The binder covers a mostly helical surface of an archaeal DUF309 domain-containing protein. This surface combines aromatic and aliphatic side chains with a few acidic ones and a rim of lysine and arginine.

Target sequence: MPPSAQPLSADEEAALEEGCALFDEGKFWHAHESWEDLWNDLKRRSAASNEILLIQGLIQTAALLLHHQRKNRGGVEKQWAKLKPKLDGWTTAWGLDIATHFTVIQSYAEDAGEWTLRAEHHQLPRA

Starting binder: QKVEVSINDFLSAFFEVADEEGAPLSVSKSKFLEVLEEAFGNSPEPQEMSEKEIQKILEKAAKEAGKLSKKTEKLILKKLLSQ

Computed backbone of the complex, before any changes:
Amino acid sequence: MPPSAQPLSADEEAALEEGCALFDEGKFWHAHESWEDLWNDLKRRSAASNEILLIQGLIQTAALLLHHQRKNRGGVEKQWAKLKPKLDGWTTAWGLDIATHFTVIQSYAEDAGEWTLRAEHHQLPRA
Amino acid sequence: QKVEVSINDFLSAFFEVADEEGAPLSVSKSKFLEVLEEAFGNSPEPQEMSEKEIQKILEKAAKEAGKLSKKTEKLILKKLLSQ
């Protein structure tokens, strides 16, 4: 069965949305930071382990795209290996289309070394 | 006792440590990159650096970018030296 996520609190949703907005602007360093705050909040309230892994995987997609922008093949490959087991199998969560996002990030991972993809397609898919 | 490192190696190590620590690394991202760019002289190429040279870069980044703990500096250093 695909996993499901519980609704976020208003403050948690704001942190998610801030990170998503930064991600959509290509500010992957800052998205990484905003989502780390959400990650710590989820750990603090003992959220389900798959939800903690989900936000951790989203954080790692931001790191992967930063590495891609910098043509850092090793960084792309390392982040992909770490995020894949965290995001694989999700459909939607927290208003995001995780399955589509995972597929897009996979495209960037496969593009490492060729560097054909462009940052202008970094809108995070919504459900 | 020298390793070949690039600015990208520092960024990769930083992200790996951030993920493994499970806590935010409270640093100015732009200041961190600025310190690295200065150290590498705008060169994307790897440079041979001793452990002390790497430590000096990380210490400067910690001072200028904010609250990078000594524990975090050591973890980043360890990843860079194990290349």
């Amino acid at each position: 069965m695909p996993p499901s996520a519980q609704p976020l609190s208003a403050d948690e949703e704001a942190a998610l949305e801030e990170g998503c907005a930064l991600f959509d602007e290509g500010k992957f360093w800052h998205a990484h930071e905003s989502w780390e705050d959400l990650w710590n909040d989820l750990k603090r309230r003992s959220a389900a382990s798959n939800e903690i892994l989900l936000i951790q995987g989203l954080i790692q997609t931001a790191a992967l795209l930063l590495h891609h922008q910098r043509k850092n093949r090793g960084g792309v490959e390392k982040q992909w290996a770490k995020l894949k087991p965290k995001l694989d199998g999700w459909t939607t969560a927290w208003g995001l289309d995780i399955a589509t996002h995972f597929t897009v990030i996979q495209s960037y991972a496969e593009d490492a070394g060729e560097w054909t993809l462009r940052a202008e397609h970094h809108q995070l898919p919504r459900a | 006792q020298k390793v070949e490192v690039s600015i990208n190696d520092f960024l990769s190590a930083f992200f790996e440590v951030a993920d493994e620590e499970g806590a935010p690394l409270s640093v100015s991202k732009s200041k961190f990159l600025e310190v690295l760019e200065e150290a590498f002289g705008n060169s994307p190429e790897p440079q041979e650096m001793s452990e002390k040279e790497i430590q000096k870069i990380l210490e400067k980044a910690a001072k200028e970018a904010g609250k990078l703990s000594k524990k975090t500096e050591k973890l980043i250093l360890k990843k860079l030296l194990s290349q």

The binder's first helix lays F15 against the target's W29, H32, A63, L66 and H67, while the following loop and second helix cover neighbouring ground. All structures here are computed, as are the binding effects inferred from them, and nothing is measured. Each step swaps binder residues in the working design, the best one so far, and is compared with it.

## Step 1: E16K

E16K makes the modelled interaction weaker. The binder's E16 packs against the target's K78 and forms a salt bridge with it, whereas the lysine variant has no reliable placement. Replacing attraction with like-charge repulsion is the likely cause, and E16 stays.

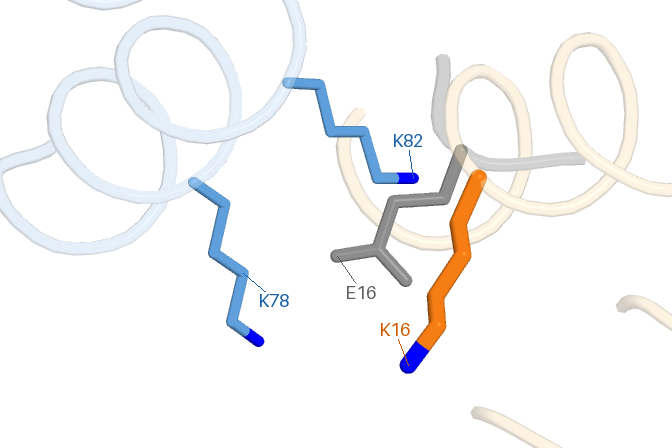
E16K beside the target's K78 and K82, with the old side chain gray, the new one orange and target residues blue. Each close-up shows one of several predicted models, with close polar atoms joined by dashes; only those that persist from model to model count as bonds in the text.

## Step 2: D19E, G22E, K74E

With D19E, G22E and K74E, predicted binding is about unchanged. The longer E19 keeps the hydrogen bond to the target's Q60, adds a backbone hydrogen bond to Q56 and pairs with K82. However, E22 loses glycine's backbone bond to the target's K43, and the binder's N8 lets go of the target's R70. Position 74 has no lasting contact either way. Gains and losses may cancel, and none of the swaps is kept.

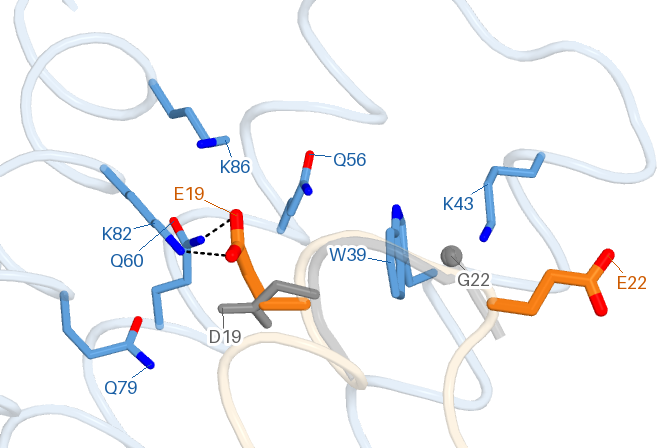
D19E and G22E near the target's K43, Q56, Q60 and K82.

## Step 3: P24I

P24I leaves the modelled interaction much as it was. Proline rests on the target's E36 and N40, while isoleucine only grazes E36, suggesting that this loop contact contributes little. The working design retains P24.

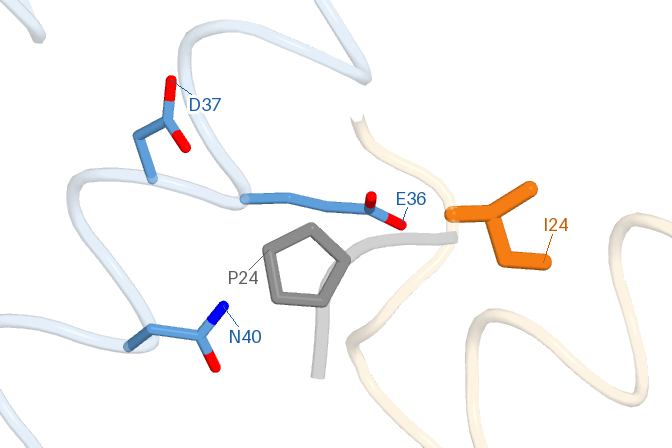
P24I with the target's E36, D37 and N40.

## Step 4: V27I

V27I gives a better predicted binder and is carried forward. Valine just brushes the target's E33, and the slightly larger isoleucine also brushes W29. Meanwhile, the binder's F15 loses its packing on the target's H67. These small changes do not explain the gain.

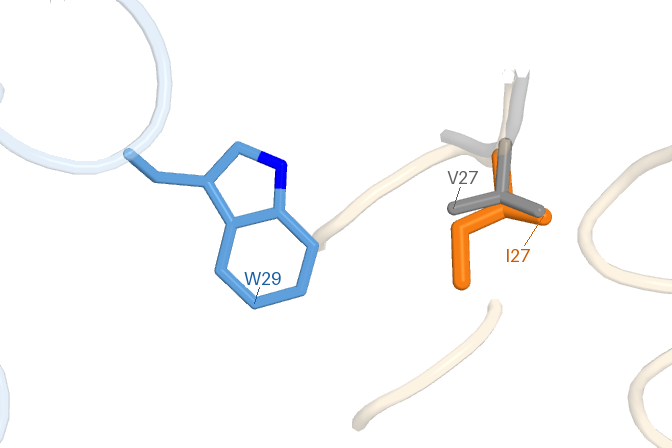
V27I beside the target's W29.

## Step 5: L11F, E16G, D19A

Together, L11F, E16G and D19A produce a much poorer predicted binder, which is dropped. Beforehand, L11 packs on the target's R70, E16 pairs with K78 and D19 lies against Q60; afterwards, the binding position is uncertain. Lost acidic groups, a bulkier residue at 11 and a helix-loosening glycine could each contribute.

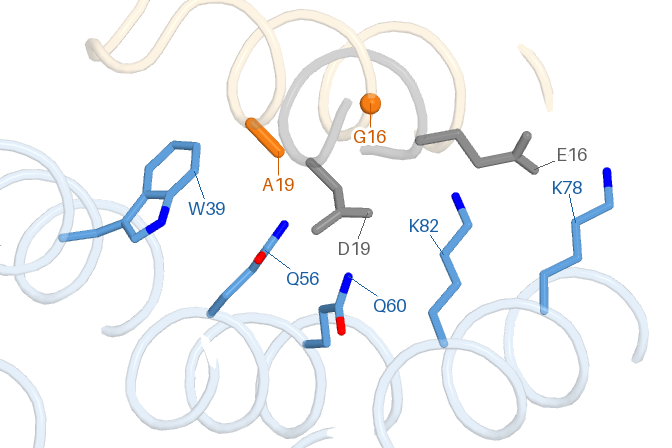
D19A and E16G near the target's Q60, K78 and K82.

## Step 6: N8E

The modelled interaction gets weaker with N8E, so N8 remains. Glutamate turns the hydrogen bond to the target's R70 into a salt bridge and stays in contact with N72, but the binder shifts. Its S12 loses the bond to the target's N72, F14 leaves W29 and F15 leaves L66. New contacts with the target's W39, H67 and K86 apparently fail to compensate. An attractive charge pair may not be worth disturbing the surrounding fit.

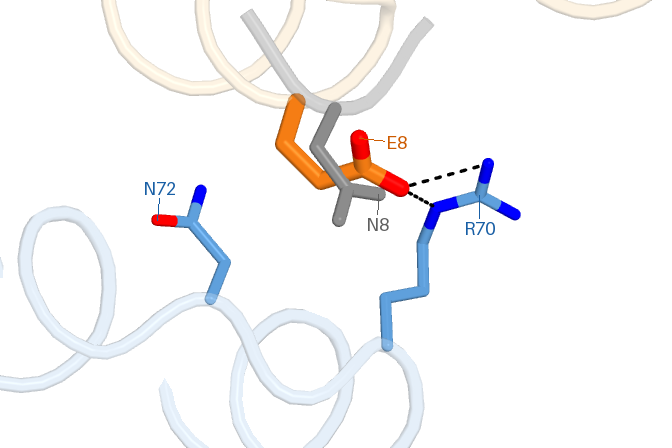
N8E with the target's R70 and N72.

## Step 7: K29G

K29G makes no appreciable difference to predicted binding and is not adopted here. The binder's lysine packs on the target's W29, which glycine hardly reaches. Elsewhere, the binder's F15 regains the target's H67, and E20 loses its salt bridge to the target's K82. The lysine's packing seems dispensable.

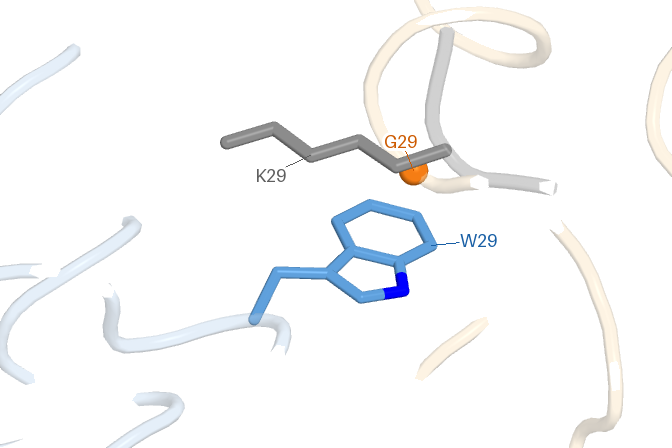
The binder's K29G beside the target's W29.

## Step 8: L11M, I27A

Combining L11M and I27A makes the modelled interaction far weaker, and both are discarded. L11 lies against the target's R70, and I27 lightly touches the target's W29 and E33, but the variant cannot be placed with confidence. These branched hydrophobic residues may support the binder's shape as well as its interface, though their effects cannot be separated.

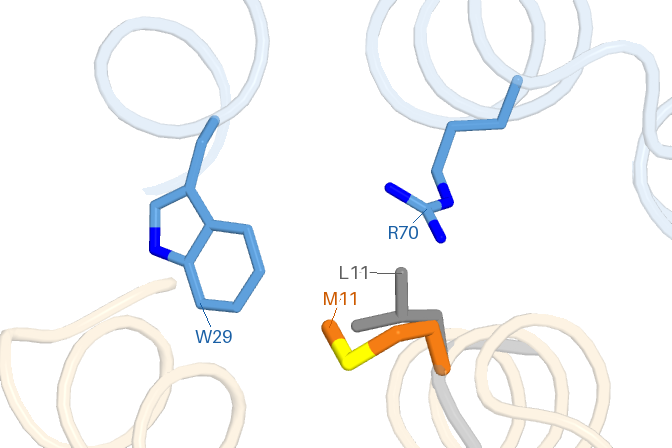
L11M near the target's W29 and R70, with the variant laid onto the earlier design's pose.

## Step 9: S28D, K29G, P44D

S28D, K29G and P44D yield a better predicted binder, and all join the working design. Position 28 has no steady contact before or after, and G29 again gives up the packing on the target's W29. D44 forms a salt bridge with the target's R70, where proline had no stable contact. Since K29G alone is neutral, this bridge is a plausible source of the gain, although P44D is not tested alone.

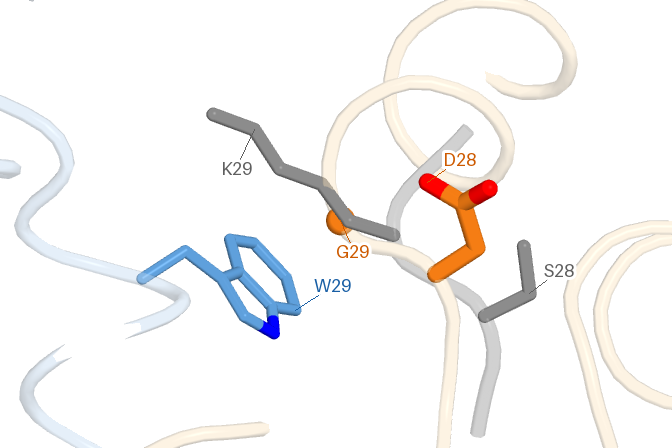
The binder's K29G and S28D near the target's W29.

## Step 10: D19Q, F32H, D44R

After D19Q, F32H and D44R, the modelled interaction is weaker, and the set is rejected. Q19 hydrogen-bonds to the target's H32 and Q79 but lacks aspartate's salt bridge to K82. Histidine at binder position 32 packs on the target's W29, as phenylalanine does. R44 gives up the bridge to the target's R70 and brings a positive charge close to K71. Although the binder's E37 picks up R70, removing acids from this basic rim probably costs more.

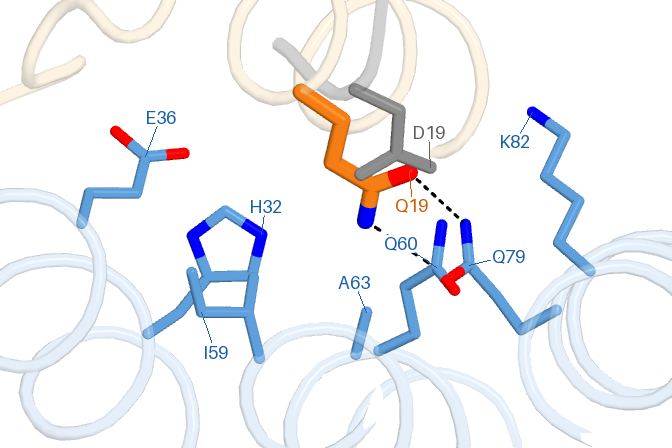
D19Q among the target's H32, Q60, Q79 and K82.

## Step 11: F14V, A18E

The pair F14V and A18E gives a far better predicted binder and is kept. Valine abandons phenylalanine's packing on the target's W29, which the binder's L33 now contacts. Where A18 only skims the target, E18 hydrogen-bonds to H32 and packs on W39, despite the nearby negative charge of E36. The binder's D19 also gains a salt bridge to the target's K86. The longer reach at 18 may fill underused space, and the smaller residue at 14 may let the helix settle, but neither swap can take the credit alone.

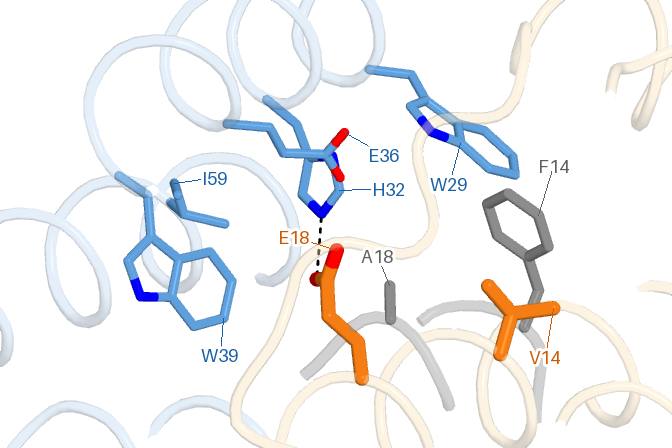
A18E and F14V with the target's W29, H32, E36 and W39.

## Step 12: L33E

With L33E, the modelled interaction gets stronger, and the swap is carried forward. Leucine simply packs on the target's W29, whereas glutamate hydrogen-bonds to it and forms a salt bridge with R70. The binder's I7 and E37 also engage R70, and the L25 backbone bonds to the target's E36, while the binder's L11, I27 and F32 stop packing on W29. A carboxylate that reaches both the tryptophan's ring NH and the arginine seems to suit this spot better than a hydrophobic cover.

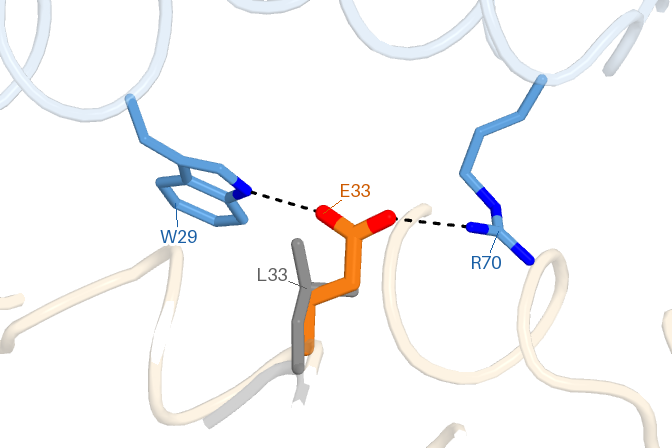
The binder's L33E with the target's W29 and R70.

## Step 13: N8M, S12F, F15Y

N8M, S12F and F15Y make a far poorer predicted binder, and none is retained. N8 and S12 hydrogen-bond to the target's R70 and N72 respectively, and F15 occupies the pocket between W29 and H67. The variant finds no dependable pose. Its side chains at 8 and 12 cannot replace those polar bonds, and tyrosine's hydroxyl may crowd the pocket.

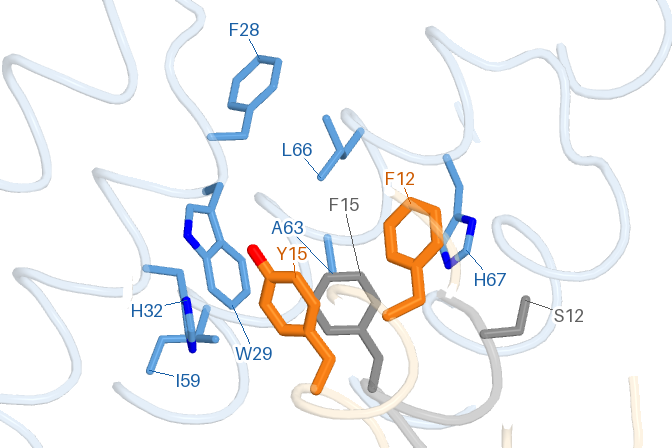
F15Y and S12F near the target's W29, H32, A63, L66 and H67.

## Step 14: E16D, A23S, S26G

The modelled interaction weakens under E16D, A23S and S26G, so the working design stands. D16 keeps the salt bridge to the target's K78 and adds K82, and S23 bonds to K43, which alanine hardly touches. However, the backbone hydrogen bonds from binder positions 25 and 26 to the target's E36 disappear. Glycine may leave the loop too flexible to hold them.

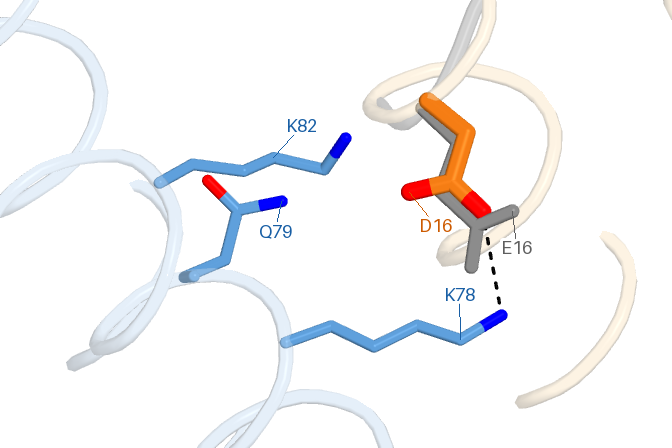
E16D with the target's K78, Q79 and K82.

## Step 15: L11A, L25F, E33D

Swapping in L11A, L25F and E33D leaves the modelled interaction much weaker, and the variant is set aside. The original residues supply packing on the target's R70, a backbone bond to E36 and the link between W29 and R70, respectively. The new complex is too uncertain to show what survives. Shorter side chains at 11 and 33 may fall short of their partners, or phenylalanine may distort the loop.

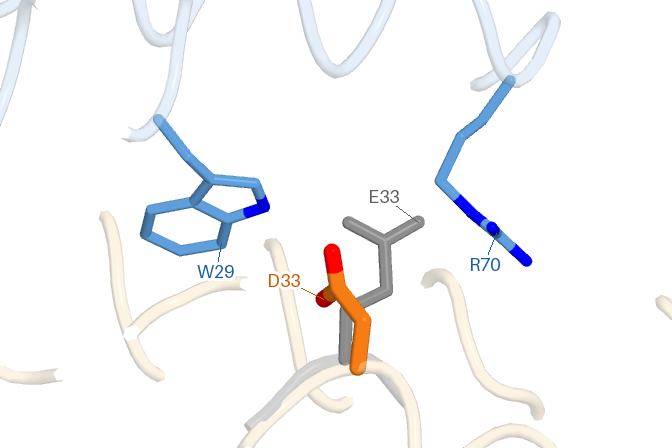
The binder's E33D near the target's W29 and R70, with the variant laid onto the earlier design's pose.

## Step 16: E16R, D19E, I27V

The variant with E16R, D19E and I27V is a much poorer predicted binder and goes no further. In the working design, E16 pairs with the target's K78, D19 with K82 and K86, and I27 sits at the interface's edge. With the swaps, no convincing arrangement emerges. The charge reversal at 16 echoes step 1, and I27V undoes the swap favored in step 4, so both are suspects.

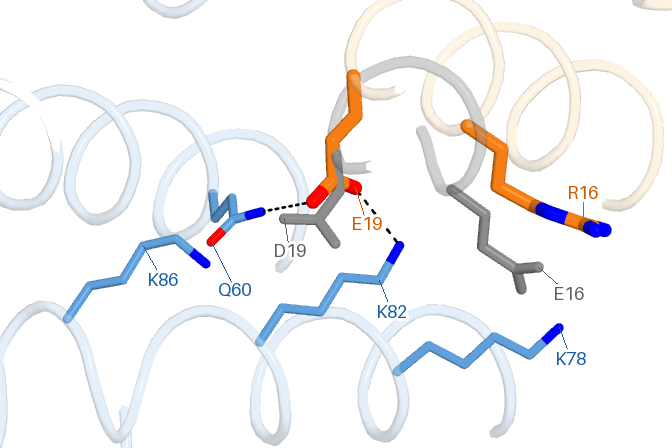
D19E and E16R near the target's Q60, K78, K82 and K86.

## Step 17: E16D, G22N

Predicted binding holds roughly level with E16D and G22N, and neither is adopted. D16 again pairs with the target's K78 and K82. N22 preserves glycine's backbone bond to the target's K43 and adds a hydrogen bond to Q56, without evident benefit. Aspartate at 16 looks tolerable, which points toward the loop swaps as the trouble in step 14.

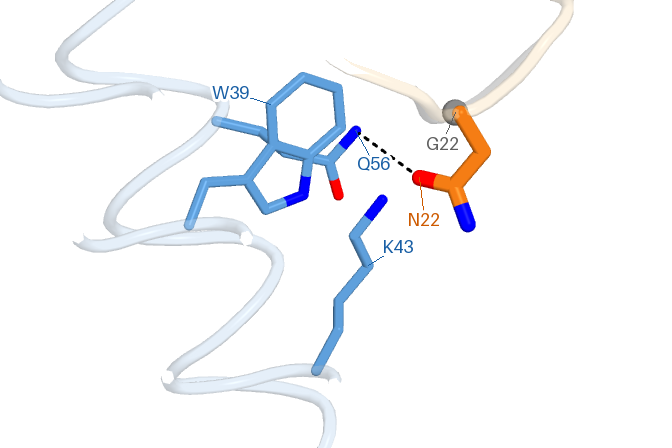
G22N with the target's W39, K43 and Q56.

## Step 18: N8Y, S26K, E33Y

N8Y, S26K and E33Y make the modelled interaction far weaker and are not kept. Y8 packs on the target's R70 in place of hydrogen-bonding to it, and K26 loses the backbone bond to E36. Y33 rests on the target's W29 and H30 without glutamate's polar links. The binder shifts, gaining some contacts but pulling its E16 from the target's K78 and its E18 from W39. Aromatic bulk seems a poor substitute for this polar network.

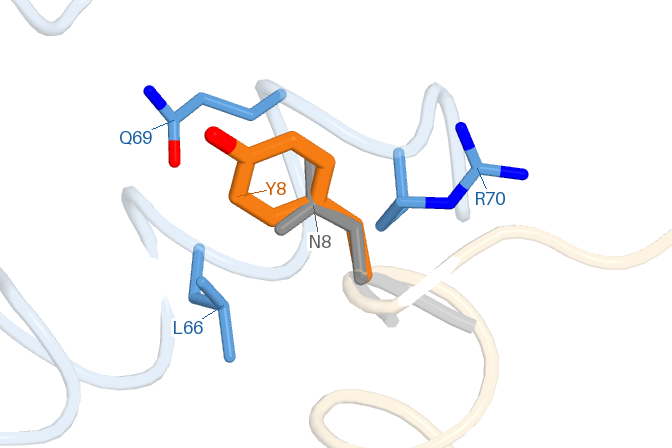
N8Y near the target's L66, Q69 and R70, with the old binder laid onto the new pose.

## The resulting design

The best design overall is the one from step 12, carrying F14V, A18E, V27I, S28D, K29G, L33E and P44D. It is a far better predicted binder than the start, with a confidently modelled interface.

Final binder: QKVEVSINDFLSAVFEVEDEEGAPLSIDGSKFEEVLEEAFGNSDEPQEMSEKEIQKILEKAAKEAGKLSKKTEKLILKKLLSQ

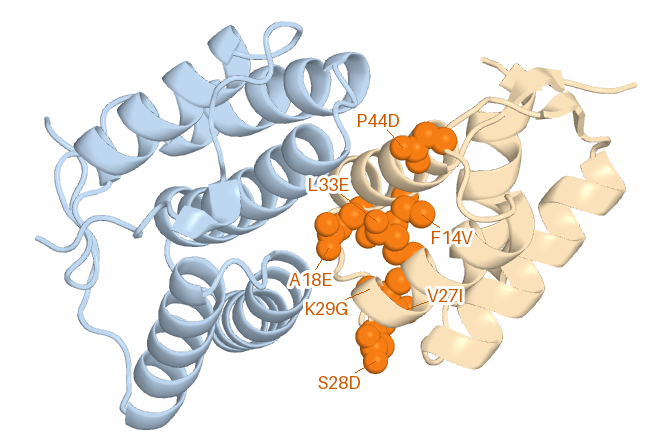
The whole final complex, with the target pale blue, the binder pale orange and side chains that differ from the start as orange spheres.

## What the target wants

The predictions favor a compact hydrophobic centre surrounded by acidic and polar residues. The binder's F15 sits among the target's W29, H32, A63, L66 and H67, though it is never swapped alone. The target's R70 is the other hub: binder I7 and L11 pack against it, N8 hydrogen-bonds to it, and E33, E37 and D44 supply negative charge. Glutamate at binder position 33 also bonds to the target's W29.

Along the first helix, the predictions favor small polar residues at 8 and 12 by the target's N72, and acids at 16 and 19 facing its K78, K82 and K86. Glutamate at 18, introduced with valine at 14, reaches the target's H32 and W39. In the binder's loop, isoleucine is preferred to valine at 27, and the backbone bonds from 25 and 26 to the target's E36 appear worth preserving. Binder positions 22, 24 and 29 look more tolerant.

The clearest things to avoid are a positive charge at binder position 16 and glutamate at 8. Combined swaps also caution against arginine at 44, replacing L11, glycine or lysine at 26, and large aromatics at 8, 12 or 33. An added salt bridge or hydrogen bond is not enough on its own to improve predicted binding, and seems most useful when the rest of the interface stays in place.